Shaping a minibinder against a bacterial CdiA-CT RNase A domain

A tryptophan on a helix is the most distinctive residue of this site, a broad aromatic surface in a neighbourhood rich in arginine. It belongs to our target, a CdiA-CT RNase A domain-containing protein from the Terrabacteria group of bacteria. Every structure and outcome here comes from computation, and none from experiment.

The target sequence, possibly one domain of the protein: MLEGIERPAPRPGGLPVADLGVYERHGGHTLRRHVDTKPGDELRRILREGVAAAGRFLNRATAQRCVEEAITAHSPDVRTWLAGPESGVPFVFVQDMREVIGRSLTWDNVTHGLVMPRPVTAVRVVLRKRSELPGGYTVVTAYPTQRPRRSTR

The starting binder, 84 residues long: SLADRLRDFFRRRHKSDDKAAVAREFKAFLKRERAYLRRALRNGSISAAEFRRLMRLLALMERFFEMVVAEGDDGDDGDDDDFD

A model of the two together, with the target as the first chain:
Amino acid sequence: MLEGIERPAPRPGGLPVADLGVYERHGGHTLRRHVDTKPGDELRRILREGVAAAGRFLNRATAQRCVEEAITAHSPDVRTWLAGPESGVPFVFVQDMREVIGRSLTWDNVTHGLVMPRPVTAVRVVLRKRSELPGGYTVVTAYPTQRPRRSTR
Amino acid sequence: SLADRLRDFFRRRHKSDDKAAVAREFKAFLKRERAYLRRALRNGSISAAEFRRLMRLLALMERFFEMVVAEGDDGDDGDDDDFD
């Protein structure tokens, strides 16, 4: 069975990253929640859904680049995760792109009176295993984020 | 905390089709929380500064909720982006 399936050749030194539309068609929501949104959607999501954060990329090209670069930068950890046992737990990581890539609004921001999303430089990426896709994973979501508290803010 | 109870209120109701009921429930929630805070101030459980801060949080949330309702939008879906 596997011998008859056409697969893209693995590239030396990197994991393949598809166009975000591919992941969207396989159940992801990066584009519809973090690119193809309208002004004020971040505050609406916070207040309607109680999410901890809502973010939006500058545009689709930025979203695509961020996901590609973040996955490339984390390739060893992604490969280790892909080789591990299957669980229901997504693989989550954050990459600082060192430039403004979008804006983010948090529940904490809103409870302190801030309603305007803030410019941010980091992207959070959420993967799940999907053997039928190039690389063996799908991008469930990716979004600009205010950094994790690990570095103390 | 009050902020946690506010967040929980919205998370539990985000998929409701009855937005008028959610608005009524939110008004009832605010009334109960304000009454609790007034009692806590009277019996010394919170300081006057804490009372003012928490009352302001409730007023902010009420104002923001009314802004979302007044816009007449319904950004229906989308939870689970919430990896912190």

The binder's first and third helices lie against target Trp107 and Leu47, while its acidic tail reaches target arginines and a nonpolar patch. Each round makes replacements in the running best and is compared with it.

Following F10Y, F64M and V68D in round one, the target is predicted to be bound worse than by the running best. Binder Phe10 rests on target Leu47 and Trp107, Phe64 on Leu47 and Val115, and Val68 on Arg44 and Arg48. The variant has no reliable placement, so its contacts are unknown. Added polarity may disturb this nonpolar face, but no single replacement can be blamed. We keep the starting binder.

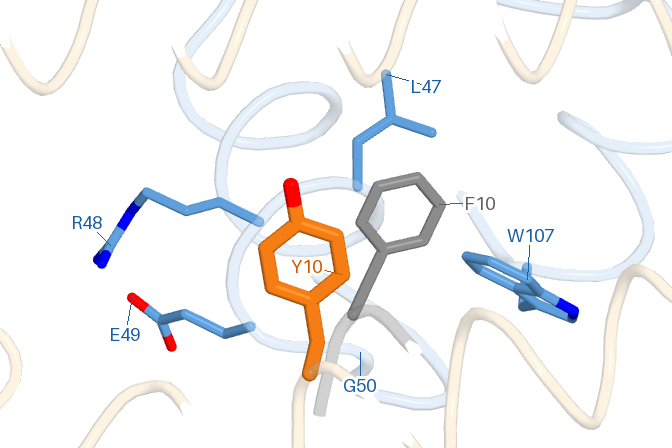
F10Y near target Leu47 and Trp107, with the old side chain gray, the new one orange and target residues blue. Each close-up shows one of several predicted models, with close polar atoms joined by dashes; some don't hold up in repeat predictions, and the text doesn't count them.

Should the binder carry V69E, as in round two, its predicted affinity will rise. Val69, in the third helix, has no lasting contact, whereas glutamate forms a salt bridge with target Arg48. Binder Asp79 also pairs with target Arg32. Matching an acid to a nearby positive charge probably explains the gain, and V69E is carried forward.

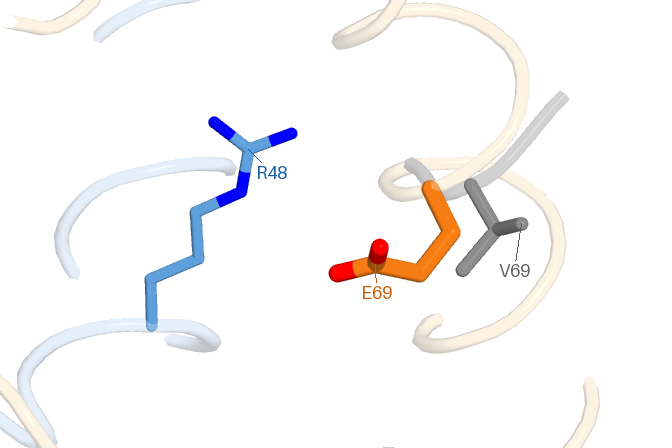
V69E beside target Arg48.

Following L6I, K19Q and F65W in round three, the modelled binder holds the target about as strongly as before. Binder Ile6 leans on target Trp107 as leucine does, and Trp65, like phenylalanine, only grazes Leu47. Gln19, in the second helix, removes a positive charge near target Arg48, but binder Met61 loses Trp107 and Asp79 loses Arg32. These effects may cancel, and nothing is adopted.

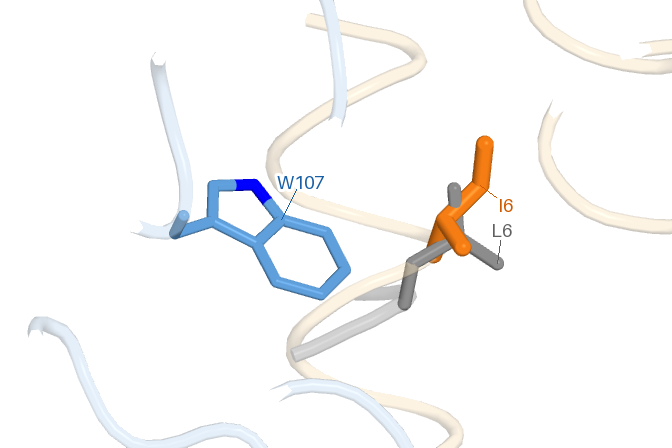
L6I beside target Trp107.

If R13D is engineered into the binder in round four, the target is expected to find it a far looser partner. Arg13, in the first helix, merely brushes target Arg48, and the aspartate variant cannot be placed with confidence. So faint a contact does not explain the loss. Arg13 stays.

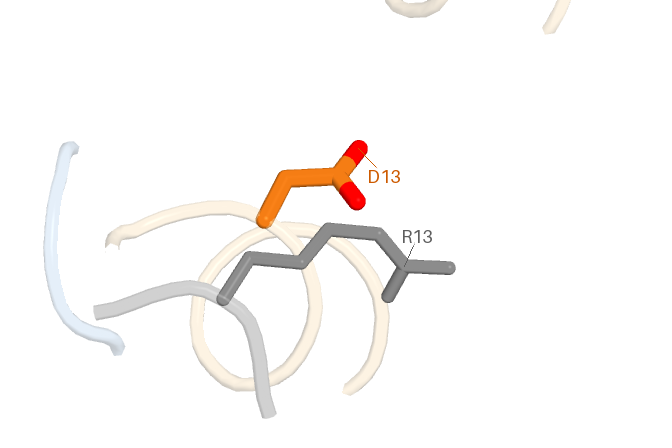
R13D, with no target residue close enough to draw.

One would expect round five's variant, with L57F, F64Y and E71L, to bind more weakly than the running best. All are in the third helix. Phe57 keeps leucine's contact with target Thr111. Tyr64 holds Val115 but trades Val110 and Gly113 for Leu47. Leu71 gives up the salt bridge to target Arg44 and scarcely reaches that residue or Gly40, while binder Met61 loses Trp107. Poorer packing is a plausible cause, and the set is dropped.

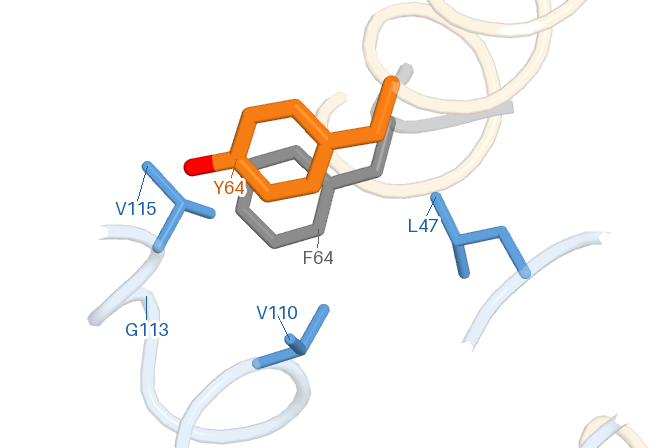
F64Y among target Leu47, Val110, Gly113 and Val115.

The prediction for R11F with H14R in round six: improved binding. Phe11, in the first helix, still lies on target Gly50 but lacks arginine's hydrogen bond to the Glu49 backbone. In the following loop, Arg14 rests against target Glu49 as histidine does, now with a dependable positive charge. That pairing may help, though this round cannot apportion the credit. Both replacements are kept.

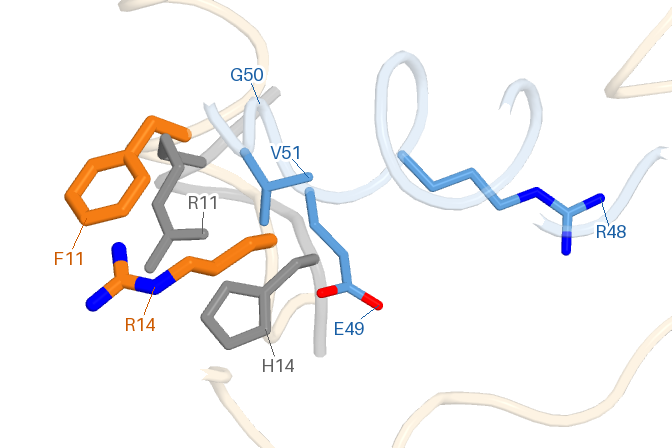
R11F and H14R near target Arg48, Glu49, Gly50 and Val51.

Following D74G in round seven, the target is predicted to be bound about as well as by the running best. Asp74, in the tail, has no persistent contact, and glycine only skims target Arg48. Binder Gly78 loses a backbone hydrogen bond to target Arg33, apparently at little cost. We retain Asp74.

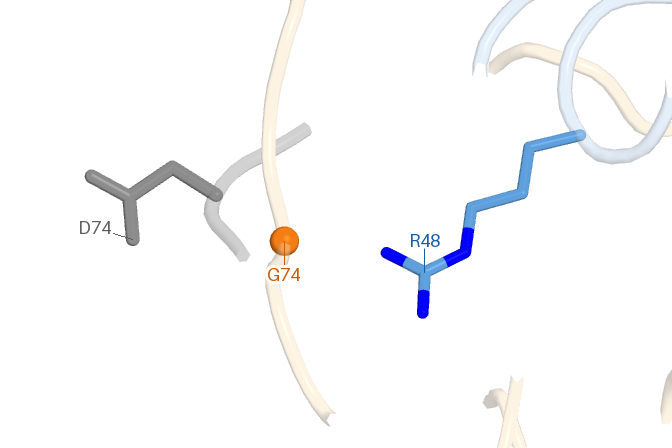
D74G near target Arg48.

Should the binder carry E71M, as in round eight, its computed affinity will rise. Glu71 makes a salt bridge with target Arg44, and methionine packs against that residue instead. Arginine has a hydrocarbon stem, which flexible methionine may follow better than the branched leucine of round five. Elsewhere, binder Leu60 meets target Thr111 and Asp73 escapes the like charge of target Asp41, although Asp84 loses its salt bridge to Arg124. Met71 is carried forward.

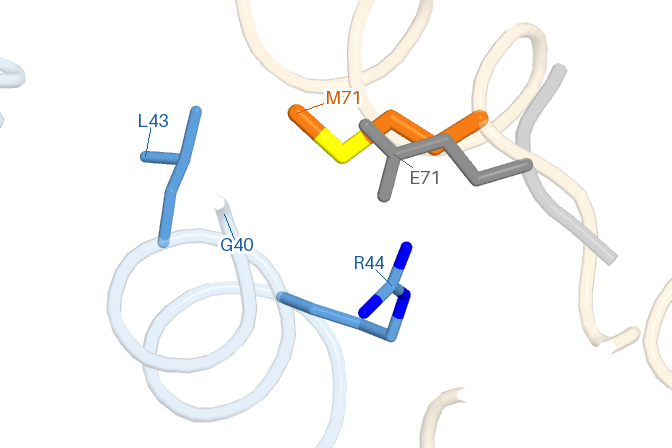
E71M near target Gly40, Leu43 and Arg44.

Following R14E in round nine, the binder is predicted to bind much more weakly. This loop position still touches target Glu49, but now sets acid against acid, and binder Leu60 loses target Thr111. Repulsion is the likely cause, since both histidine and arginine are accommodated here. Arg14 stays.

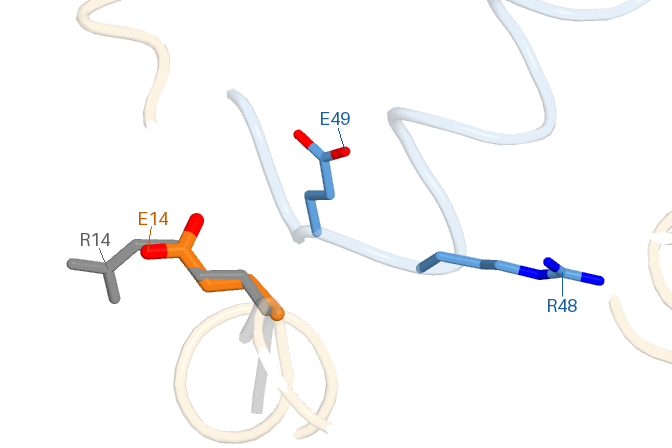
R14E beside target Arg48 and Glu49.

If F11R, K19R and D84T are engineered into the binder in round ten, the target is expected to find it a tighter partner. Arg11 restores the hydrogen bond to the target's Glu49 backbone. Arg19, like lysine, lies against target Arg48 despite their like charges. At the tail's tip, Asp84 has no settled contact, whereas Thr84 nestles against target Val51, Ala53 and Tyr143. It hydrogen-bonds to the Ala53 backbone, and its own backbone bonds to His34 and Arg45. Binder Glu69 also regains its bridge to Arg48. The replacements share the credit, and all are kept.

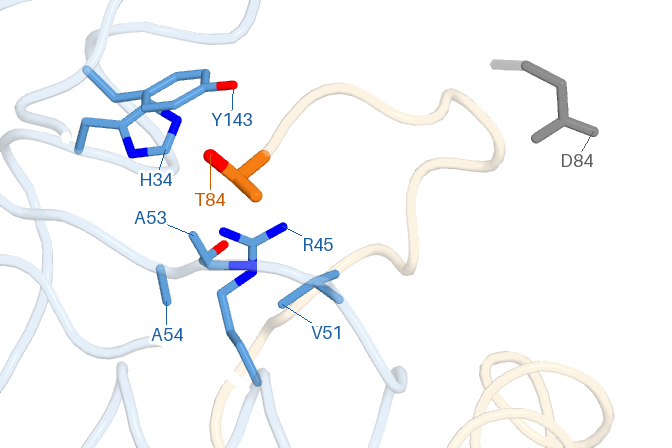
D84T near target His34, Arg45, Val51, Ala53 and Tyr143, with the old binder laid onto the new pose.

One would expect round eleven's variant, with L6I, M61S and E69N, to bind more weakly than the running best. Binder Ile6 keeps target Trp107. Met61, in the third helix, covers target Trp107, Val110 and Thr111, but small, polar serine hardly reaches even the tryptophan. Asn69 forfeits the salt bridge to target Arg48. Either loss could be responsible, and the set is discarded.

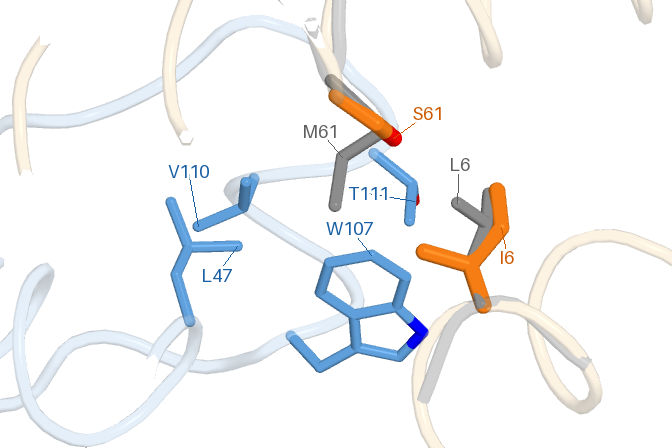
M61S and L6I near target Leu47, Trp107, Val110 and Thr111.

The prediction for F64L, D74G and T84P in round twelve: binding essentially unaffected. Binder Leu64 keeps target Val115 and exchanges Val110 and Gly113 for Leu47, while Gly74 remains marginal. Pro84 replaces threonine's network with a backbone hydrogen bond to target Arg124, and binder Asp81 picks up target His34 and Arg45. The tail may therefore have alternative ways to settle. The running best is unchanged.

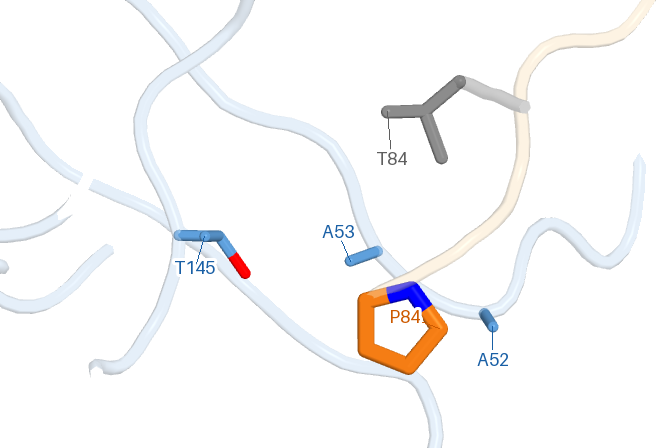
T84P near target Ala52, Ala53 and Thr145, with the old binder laid onto the new pose.

Following R7E and R13K in round thirteen, the target is predicted to be bound far worse than by the running best. Arg7, in the first helix, hydrogen-bonds to the backbone of target Gly50 and lies across Gly50, Ala52 and Trp107. Glutamate cannot donate that bond and keeps only Trp107. Binder Lys13 grazes target Arg48 as arginine does. The contacts point to position 7, without clearing position 13, and neither replacement is kept.

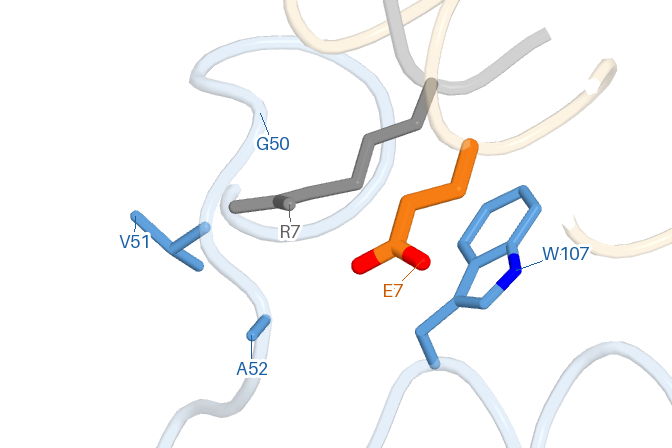
R7E near target Gly50, Val51, Ala52 and Trp107.

Should the binder carry D73E, as in round fourteen, its predicted affinity will hold roughly steady. Either acid forms a salt bridge from the start of the tail to target Arg48, so the extra length seems immaterial. Asp73 remains.

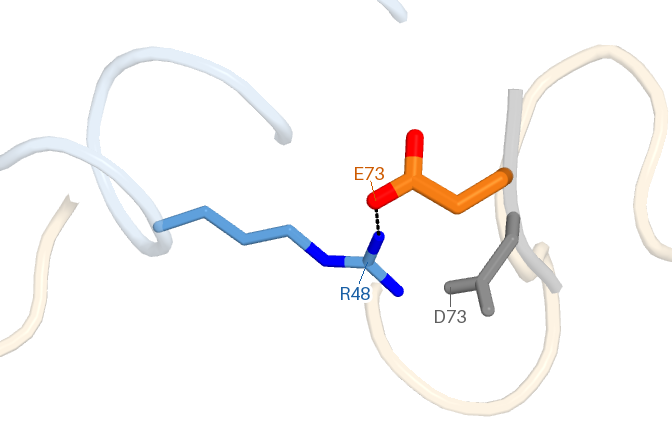
D73E beside target Arg48.

Following R7A in round fifteen, the modelled binder binds much more weakly. Alanine still touches target Trp107 but loses Gly50 and Ala52, and binder Met61 slips off target Thr111. No negative charge is introduced, so the loss of arginine's reach and hydrogen bond probably suffices, here and with R7E. Arg7 stays.

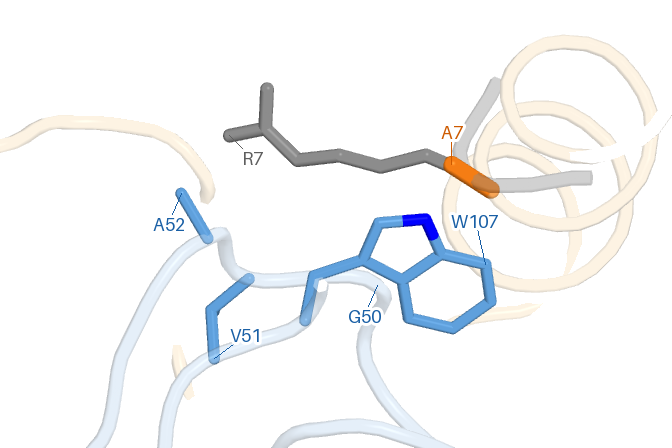
R7A near target Gly50, Val51, Ala52 and Trp107.

If R13Y is engineered into the binder in round sixteen, the target is expected to find it a far looser partner. Tyrosine makes no lasting contact where arginine brushes target Arg48. Meanwhile, binder Leu6 loses target Trp107 and Arg14 loses Glu49. Taken with R13D, this suggests that Arg13 acts indirectly, perhaps by supporting the binder's own shape. We keep it.

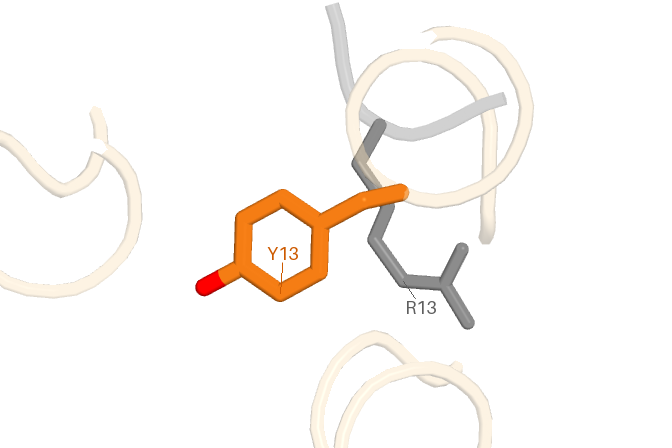
R13Y, with no target residue close enough to draw.

One would expect round seventeen's D77E variant to bind about as tightly as the running best. Neither acid at this tail position engages the target steadily, and a new backbone hydrogen bond from binder Thr84 to target Arg33 brings no clear benefit. Asp77 stays.

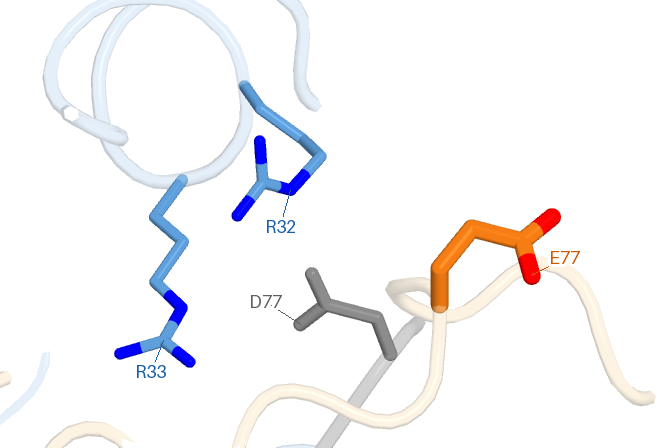
D77E near target Arg32 and Arg33.

The overall best is the round ten design, which differs from the start by H14R, K19R, V69E, E71M and D84T. It is predicted to bind far better than the starting binder, with a confidently modelled interface.

Its sequence: SLADRLRDFFRRRRKSDDRAAVAREFKAFLKRERAYLRRALRNGSISAAEFRRLMRLLALMERFFEMVEAMGDDGDDGDDDDFT

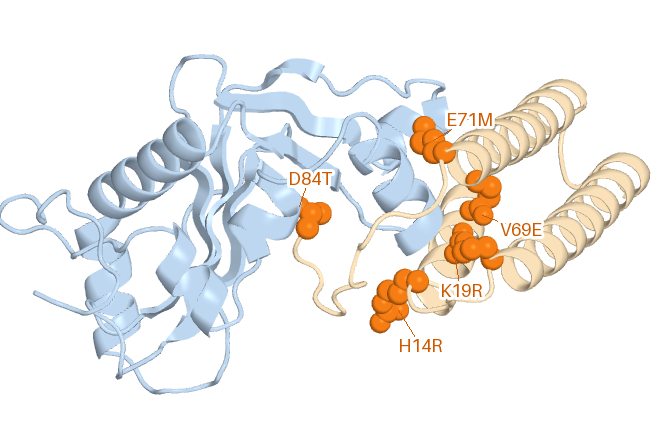
The final complex, with the target pale blue, the binder pale orange and side chains that differ from the start as orange spheres.

The predictions favor nonpolar cover for target Trp107, Leu47 and the surface from Val110 to Val115, supplied by binder Leu6, Phe10, Leu57, Met61 and Phe64. They favor arginine at binder position 7 to reach the target's Gly50 backbone, and at 13 for reasons the contacts leave unclear. Near target Glu49, the best design uses Arg11 and Arg14. Target Arg48 suits acids at 69 and 73, while Arg44 prefers methionine to glutamate at 71. The tail is more tolerant, with Phe83 on target Pro90, Val92 and Val126, and Thr84 as one workable ending. The predictions argue against an acid at 14, against replacing Arg7 or Arg13 and, less certainly because those replacements come in groups, against small or polar side chains on the nonpolar face.